# Shaping a nanobody against a MIP18 family-like domain

A loop phenylalanine marks one edge of this site on a MIP18 family-like domain-containing protein from Candidatus Bathyarchaeota. Nearby lie two methionines and a helical surface of hydrophobic and basic residues. All structures and outcomes here are computed from models of the complex, not measured.

Target: MPAVPSELGELEKAVREAVGKLLDPETGLTFEEMGIIKDVKVQGRSVEVVYRPTSPFCPIALRLGLDIRRAVEAIEGVESVKVVCVEHMMADAINRVVNKERKGKR

Starting nanobody: QVQLVETGGGLVQPGGSLKLSCAASGSISGFEFLGWYRQAPGKQRELVATMTDDGRIFSEDSVKGRFTISRDNAKNTVYLQMNSLKPEDTAVYYCNAIRVGRGLDDYWGQGTQVTVSS

Folding the sequences together gives this model.
Amino acid sequence: MPAVPSELGELEKAVREAVGKLLDPETGLTFEEMGIIKDVKVQGRSVEVVYRPTSPFCPIALRLGLDIRRAVEAIEGVESVKVVCVEHMMADAINRVVNKERKGKR
Amino acid sequence: QVQLVETGGGLVQPGGSLKLSCAASGSISGFEFLGWYRQAPGKQRELVATMTDDGRIFSEDSVKGRFTISRDNAKNTVYLQMNSLKPEDTAVYYCNAIRVGRGLDDYWGQGTQVTVSS
């Protein structure tokens, strides 16, 4: 059985690593390099990632959120994912769409 | 596949008005986001105004009160009424339509130039 402290830290580290390595398609820089990832919260097997697009009017803000969700969902042991866009003029609408239930999740 | 074509751009004096149209080759009912972006020389493409499928409208602060987004589903067309134009509004204006179904359908037009100059 994995050790409890190691298991918790390993999941958070895996999440931060996976989302931080994602590439912004406009700049070619990683999300870590651009400071897009603002927070990662792990509670058991539930993960929340807070991100800030590069500007409040960024045209790819929804795509950034969808990429984050996909990357976290691919991590073994993750049972639920919430992605929160902040500091964007469409943040509420983006958050509704990016967290929408999808048929192919199983 | 949906094609988007923008029209209505041109040269206008400061304080003038333009109405942009974005004609879609198919139905626009069902897109989560329909909107207008602009790209000024040397700058990144930025959101100007968008409308959601649930009727909410978002506009950049610098255009609030001057620009109005609207749609006509029967004509599959999105509009941007631009009033009180300023030189800072000079840019290529792009129409965008986004639908999230089994995948992300993200359609862009080729753009129309708006130039505000005396």

Numbering is sequential along each chain, without an antibody scheme. Replacements are always in the binder, and each mutant is compared with the baseline, the best design so far.

## S to N at position 59, L to I at position 104

In CDR2, S59 grazes target M89, while L104 in CDR3 packs against target R63 and L66. How does this mutant fare?

Result: The calculation strongly disfavors it and finds no reliable pose. Isoleucine's earlier branching may fit poorly, but either replacement could be responsible.

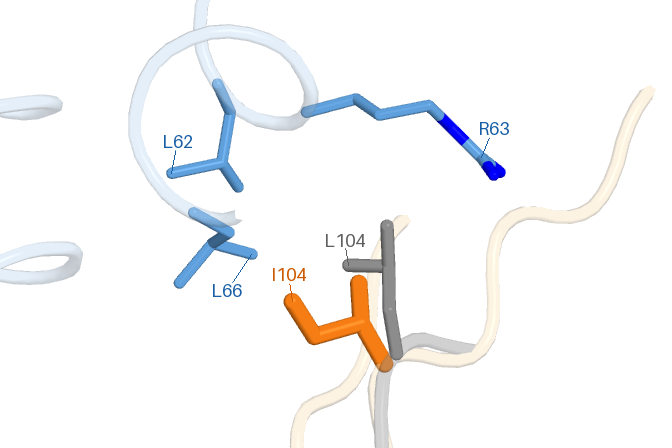
L to I at position 104, overlaid on the baseline pose near target L62, R63 and L66, with the old side chain gray, the new orange and the target blue. In every panel, a dashed line is a polar contact in that particular model; the text goes by what most predictions agree on, which may be fewer bonds.

## F to Y at position 33, F to W at position 58

F33 in CDR1 nestles among target L62, M90, A93, I94 and V97. F58 in CDR2 covers target M89, M90 and A93. What do larger aromatics do?

Result: They are expected to reduce affinity greatly, and the pose is uncertain. Either might crowd the hydrophobic patch.

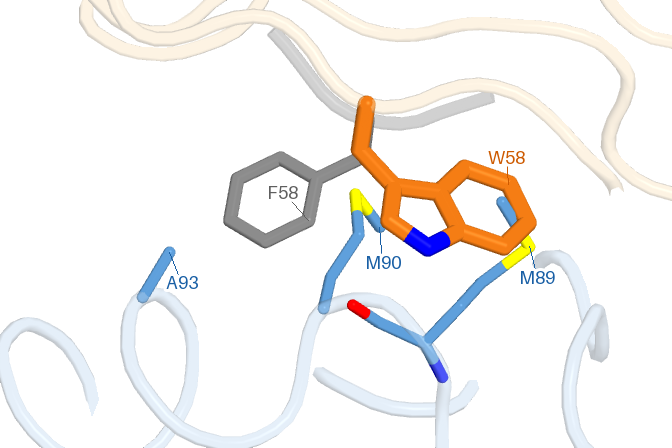
F to W at position 58, overlaid on the baseline pose near target M89, M90 and A93.

## D to W at position 53, V to T at position 100

D53 in CDR2 forms a salt bridge with target R96, and V100 in CDR3 contacts target V97 and R102. What happens?

Result: The mutant is disfavored, with no dependable pose. Tryptophan's bulk or threonine's polarity may be the cost.

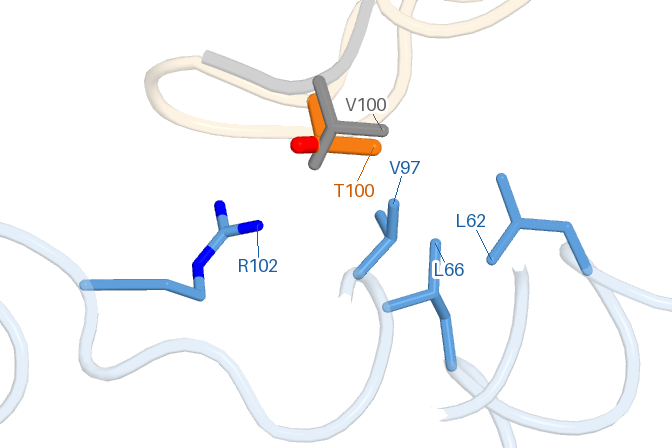
V to T at position 100, with target L62, L66, V97 and R102.

## F to N at position 33, D to G at position 54

F33 occupies the hydrophobic patch, and D54 in CDR2 pairs with target R96. How do smaller residues compare?

Result: A large reduction in affinity is expected, and the binder cannot be placed confidently. Losing the ring, the charge or both could explain this.

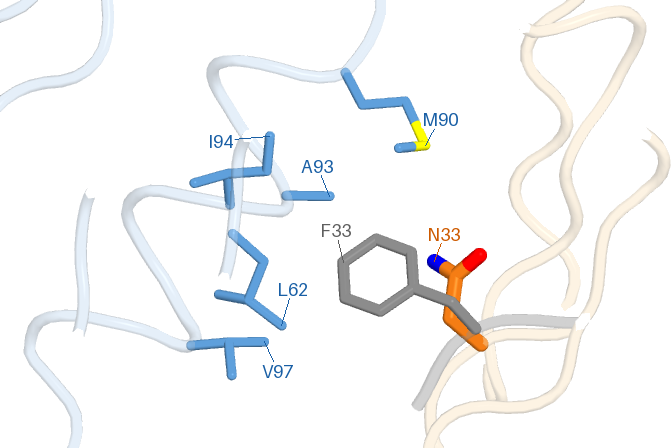
F to N at position 33, overlaid on the baseline pose near target L62, M90, A93, I94 and V97.

## E to W at position 32, F to Y at position 58

E32 in CDR1 touches target V97 and forms a salt bridge with target K100. F58 covers target M89, M90 and A93. What is the effect?

Result: The calculation disfavors the pair. W32 packs against target R96 and V97, while Y58 trades target M89 for a hydrogen bond to target D92. These gains may not repay the lost salt bridge.

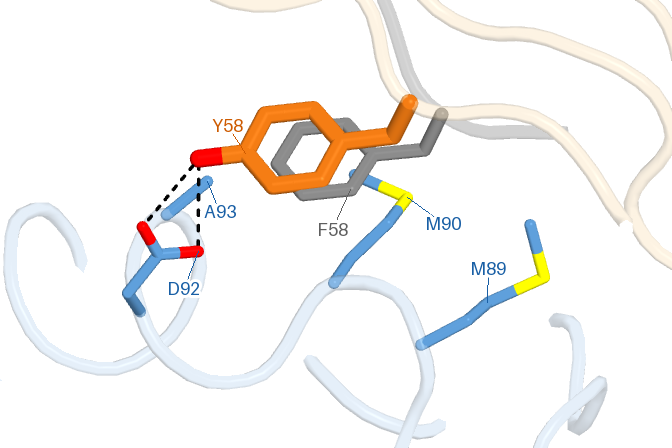
F to Y at position 58, with target M89, M90, D92 and A93.

## I to T at position 98, G to I at position 101

In CDR3, I98 brushes target L62 and G101 brushes target R102. What do these replacements bring?

Result: They are expected to enhance affinity, and both enter the baseline. The contacts remain marginal and do not explain the gain.

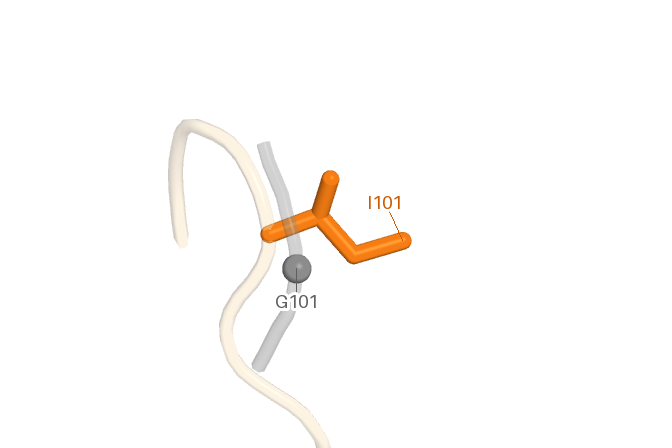
G to I at position 101, with no target residue close enough to draw.

## E to D at position 32, F to V at position 58

E32 meets target V97 and K100, and F58 meets target M89, M90 and A93. How do shorter side chains fare?

Result: This mutant is favored and becomes the baseline. D32 keeps both contacts, while V58 retains only target M89. Binder T52, D54 and E60 gain packing against target A93, R96 and M89, respectively, so removing the ring may let CDR2 settle closer.

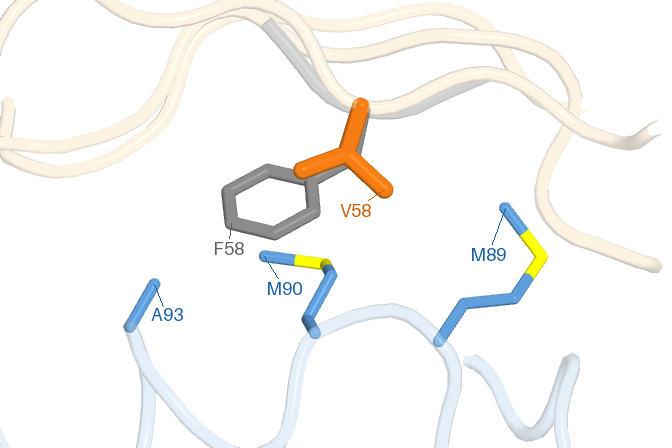
F to V at position 58, with target M89, M90 and A93.

## S to E at position 59, V to G at position 100

S59 grazes target M89, and V100 now rests against target L62, L66 and V97. What follows?

Result: Reduced affinity is expected. E59 stays peripheral and G100 only skims its neighbors. Lost valine packing probably matters, although binder V58 gains target M90.

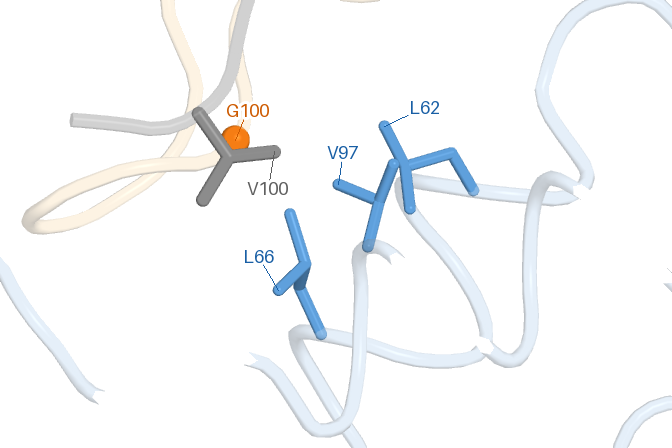
V to G at position 100, with target L62, L66 and V97.

## F to K at position 33, L to Q at position 104

F33 sits in its patch, and L104 now contacts target L62, R63 and L66. How do polar residues compare?

Result: They are strongly disfavored, leaving no trustworthy pose. Both probably suit these largely nonpolar contacts poorly.

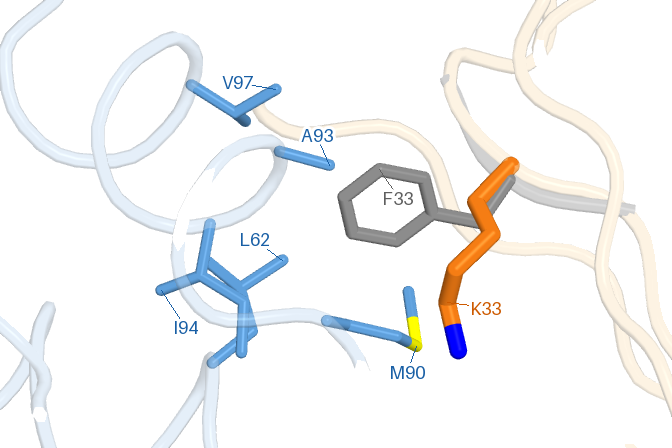
F to K at position 33, overlaid on the baseline pose near target L62, M90, A93, I94 and V97.

## F to M at position 33, D to W at position 53

F33 retains its patch, while D53 pairs with target R96 and touches target V97. What does the calculation predict?

Result: Affinity is expected to fall sharply, and the pose is unresolved. Methionine may not substitute for a flat ring, but tryptophan also appeared in an earlier disfavored mutant.

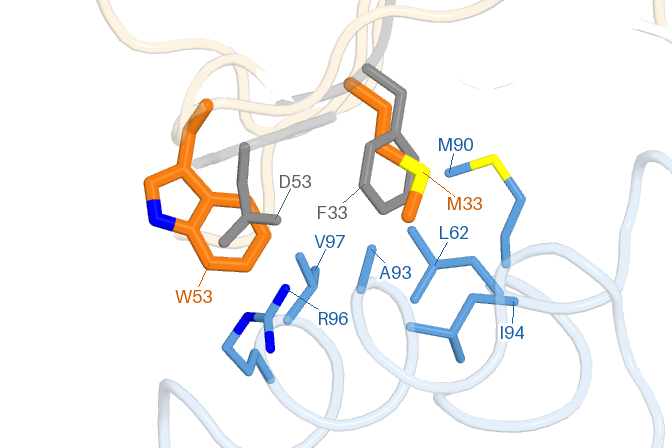
F to M at position 33 and D to W at position 53, with target L62, M90, A93, I94, R96 and V97.

## F to L at position 33, S to V at position 59

F33 packs into the patch, and S59 lies lightly against target M89. How do aliphatic replacements do?

Result: The calculation strongly disfavors them. L33 only brushes target L62, M90 and A93, and V59 stays marginal. Despite new contacts from binder R56 and I101, the salt bridge from D53 to target R96 disappears. Leucine probably underfills the patch.

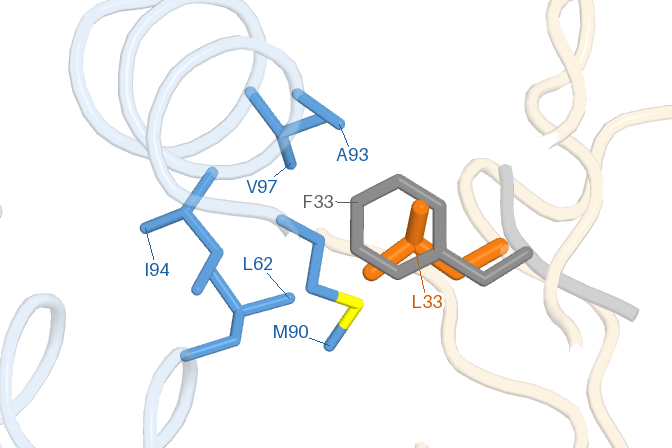
F to L at position 33, with target L62, M90, A93, I94 and V97.

## R to G at position 56, I to E at position 101

R56 in CDR2 lies near target R96, and I101 has no consistent partner. What comes of changing them?

Result: Enhanced affinity is expected, and both replacements join the baseline. G56 makes no lasting contact, and E101 grazes target R102. A more negative binder plausibly suits this basic surface, with less repulsion near target R96.

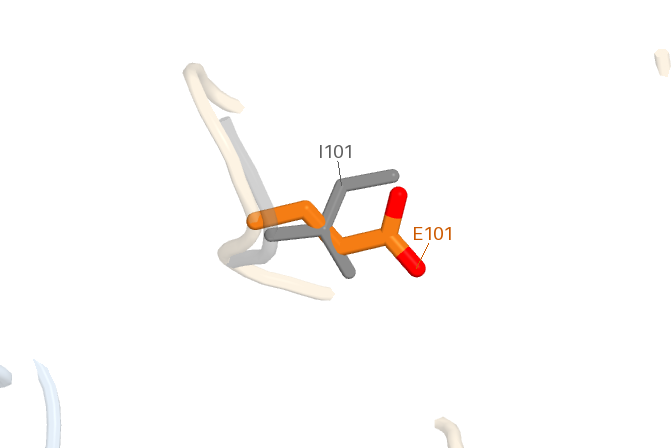
I to E at position 101, with no target residue close enough to draw.

## F to K at position 33, L to N at position 104

F33 and L104 both pack against target L62 and neighboring helical residues. How does this pairing fare?

Result: It is heavily disfavored, without a credible pose. Lost hydrophobic packing is again the likely cause.

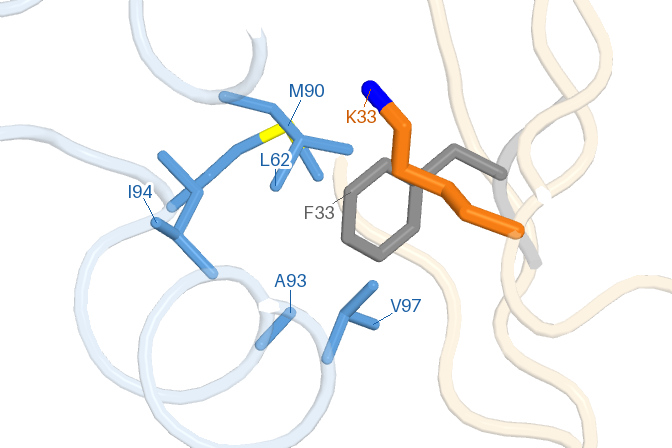
F to K at position 33, with target L62, M90, A93, I94 and V97.

## D to P at position 53, E to L at position 101

D53 engages target R96 and V97, while E101 grazes target R102. What does removing both acids do?

Result: Predicted affinity is about unchanged, and the baseline stays. The pose shifts: P53 keeps target V97, L101 reaches target L66, and binder Y37 hydrogen-bonds to the backbone of target F57. These contacts may offset the lost salt bridges from binder positions 32 and 53.

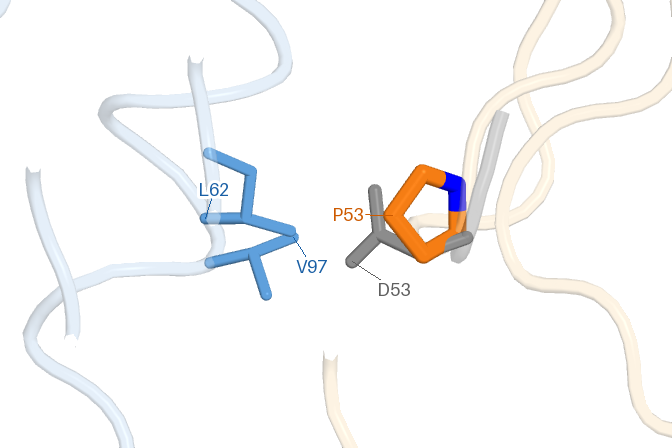
D to P at position 53, with the old binder overlaid on the new pose near target L62 and V97.

## T to N at position 52, L to F at position 104

T52 in CDR2 touches target A93, and L104 touches target L62, R63 and L66. What is the outcome?

Result: The mutant is expected to reduce affinity. Both positions keep their partners, but binder F33 loses target I94, perhaps because added bulk unseats it.

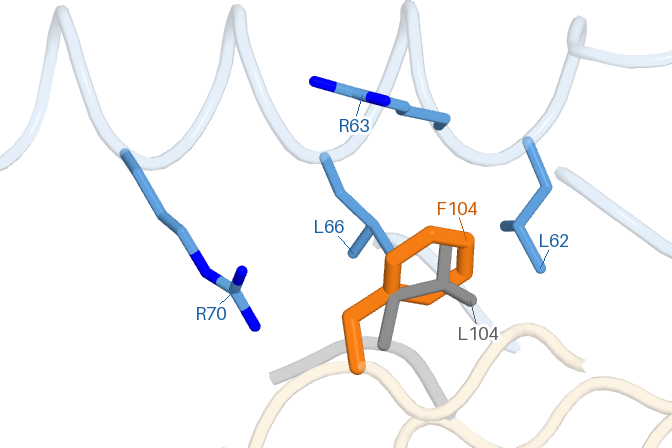
L to F at position 104, with target L62, R63, L66 and R70.

## S to P at position 59, E to I at position 101

S59 and E101 lightly touch target M89 and R102, respectively. How does this mutant compare?

Result: The calculation strongly disfavors it. P59 still grazes target M89, I101 brushes target K103, and binder D53 and V100 lose target V97. Proline may distort the backbone, and the lost charge may also contribute.

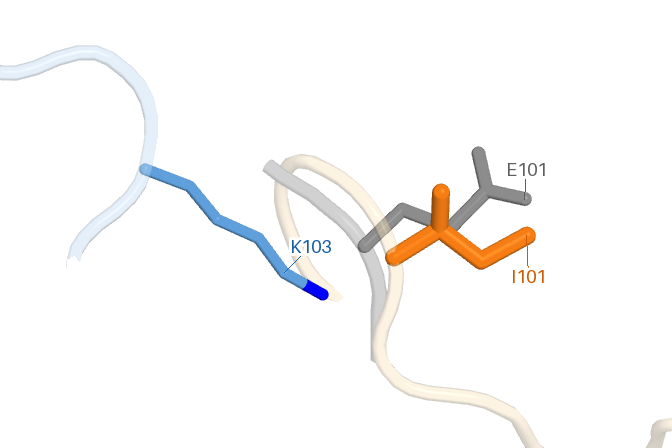
E to I at position 101, with target K103.

## What this target wants

The best design carries D32, G56, V58, T98 and E101. Its modelled interface is confident, and it is expected to enhance affinity greatly over the start.

Final nanobody: QVQLVETGGGLVQPGGSLKLSCAASGSISGFDFLGWYRQAPGKQRELVATMTDDGGIVSEDSVKGRFTISRDNAKNTVYLQMNSLKPEDTAVYYCNATRVERGLDDYWGQGTQVTVSS

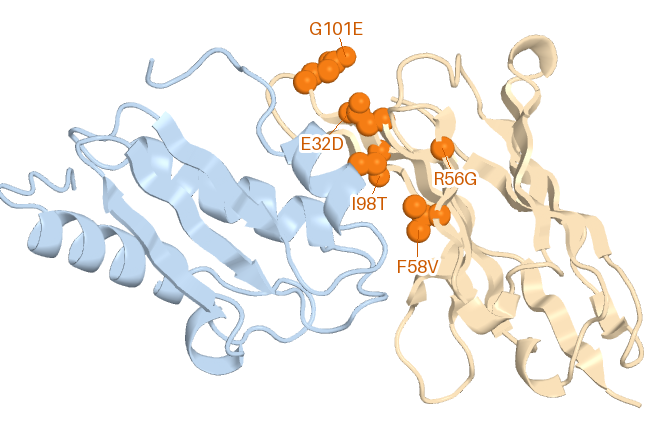
The final complex, with the target pale blue, the binder pale orange and side chains that differ from the start as orange spheres.

The predictions favor phenylalanine at binder position 33, against target L62, M90, A93, I94 and V97, with V100 and L104 packing on target L62 and L66. Acids at binder positions 32, 53 and 54 complement target K100 and R96, although the one at 53 can be traded in a shifted pose. Binder framework residues Y37, E46, L47, E60 and W108, all untested, hold the target loops containing F57, P59 and M89.

The predictions also favor a compact hydrophobic residue at binder position 58 and no positive charge at 56. They argue against large aromatics at 53 or 58 and against replacing F33, S59, V100 or L104. Because every replacement comes paired with another, these individual preferences remain inferences.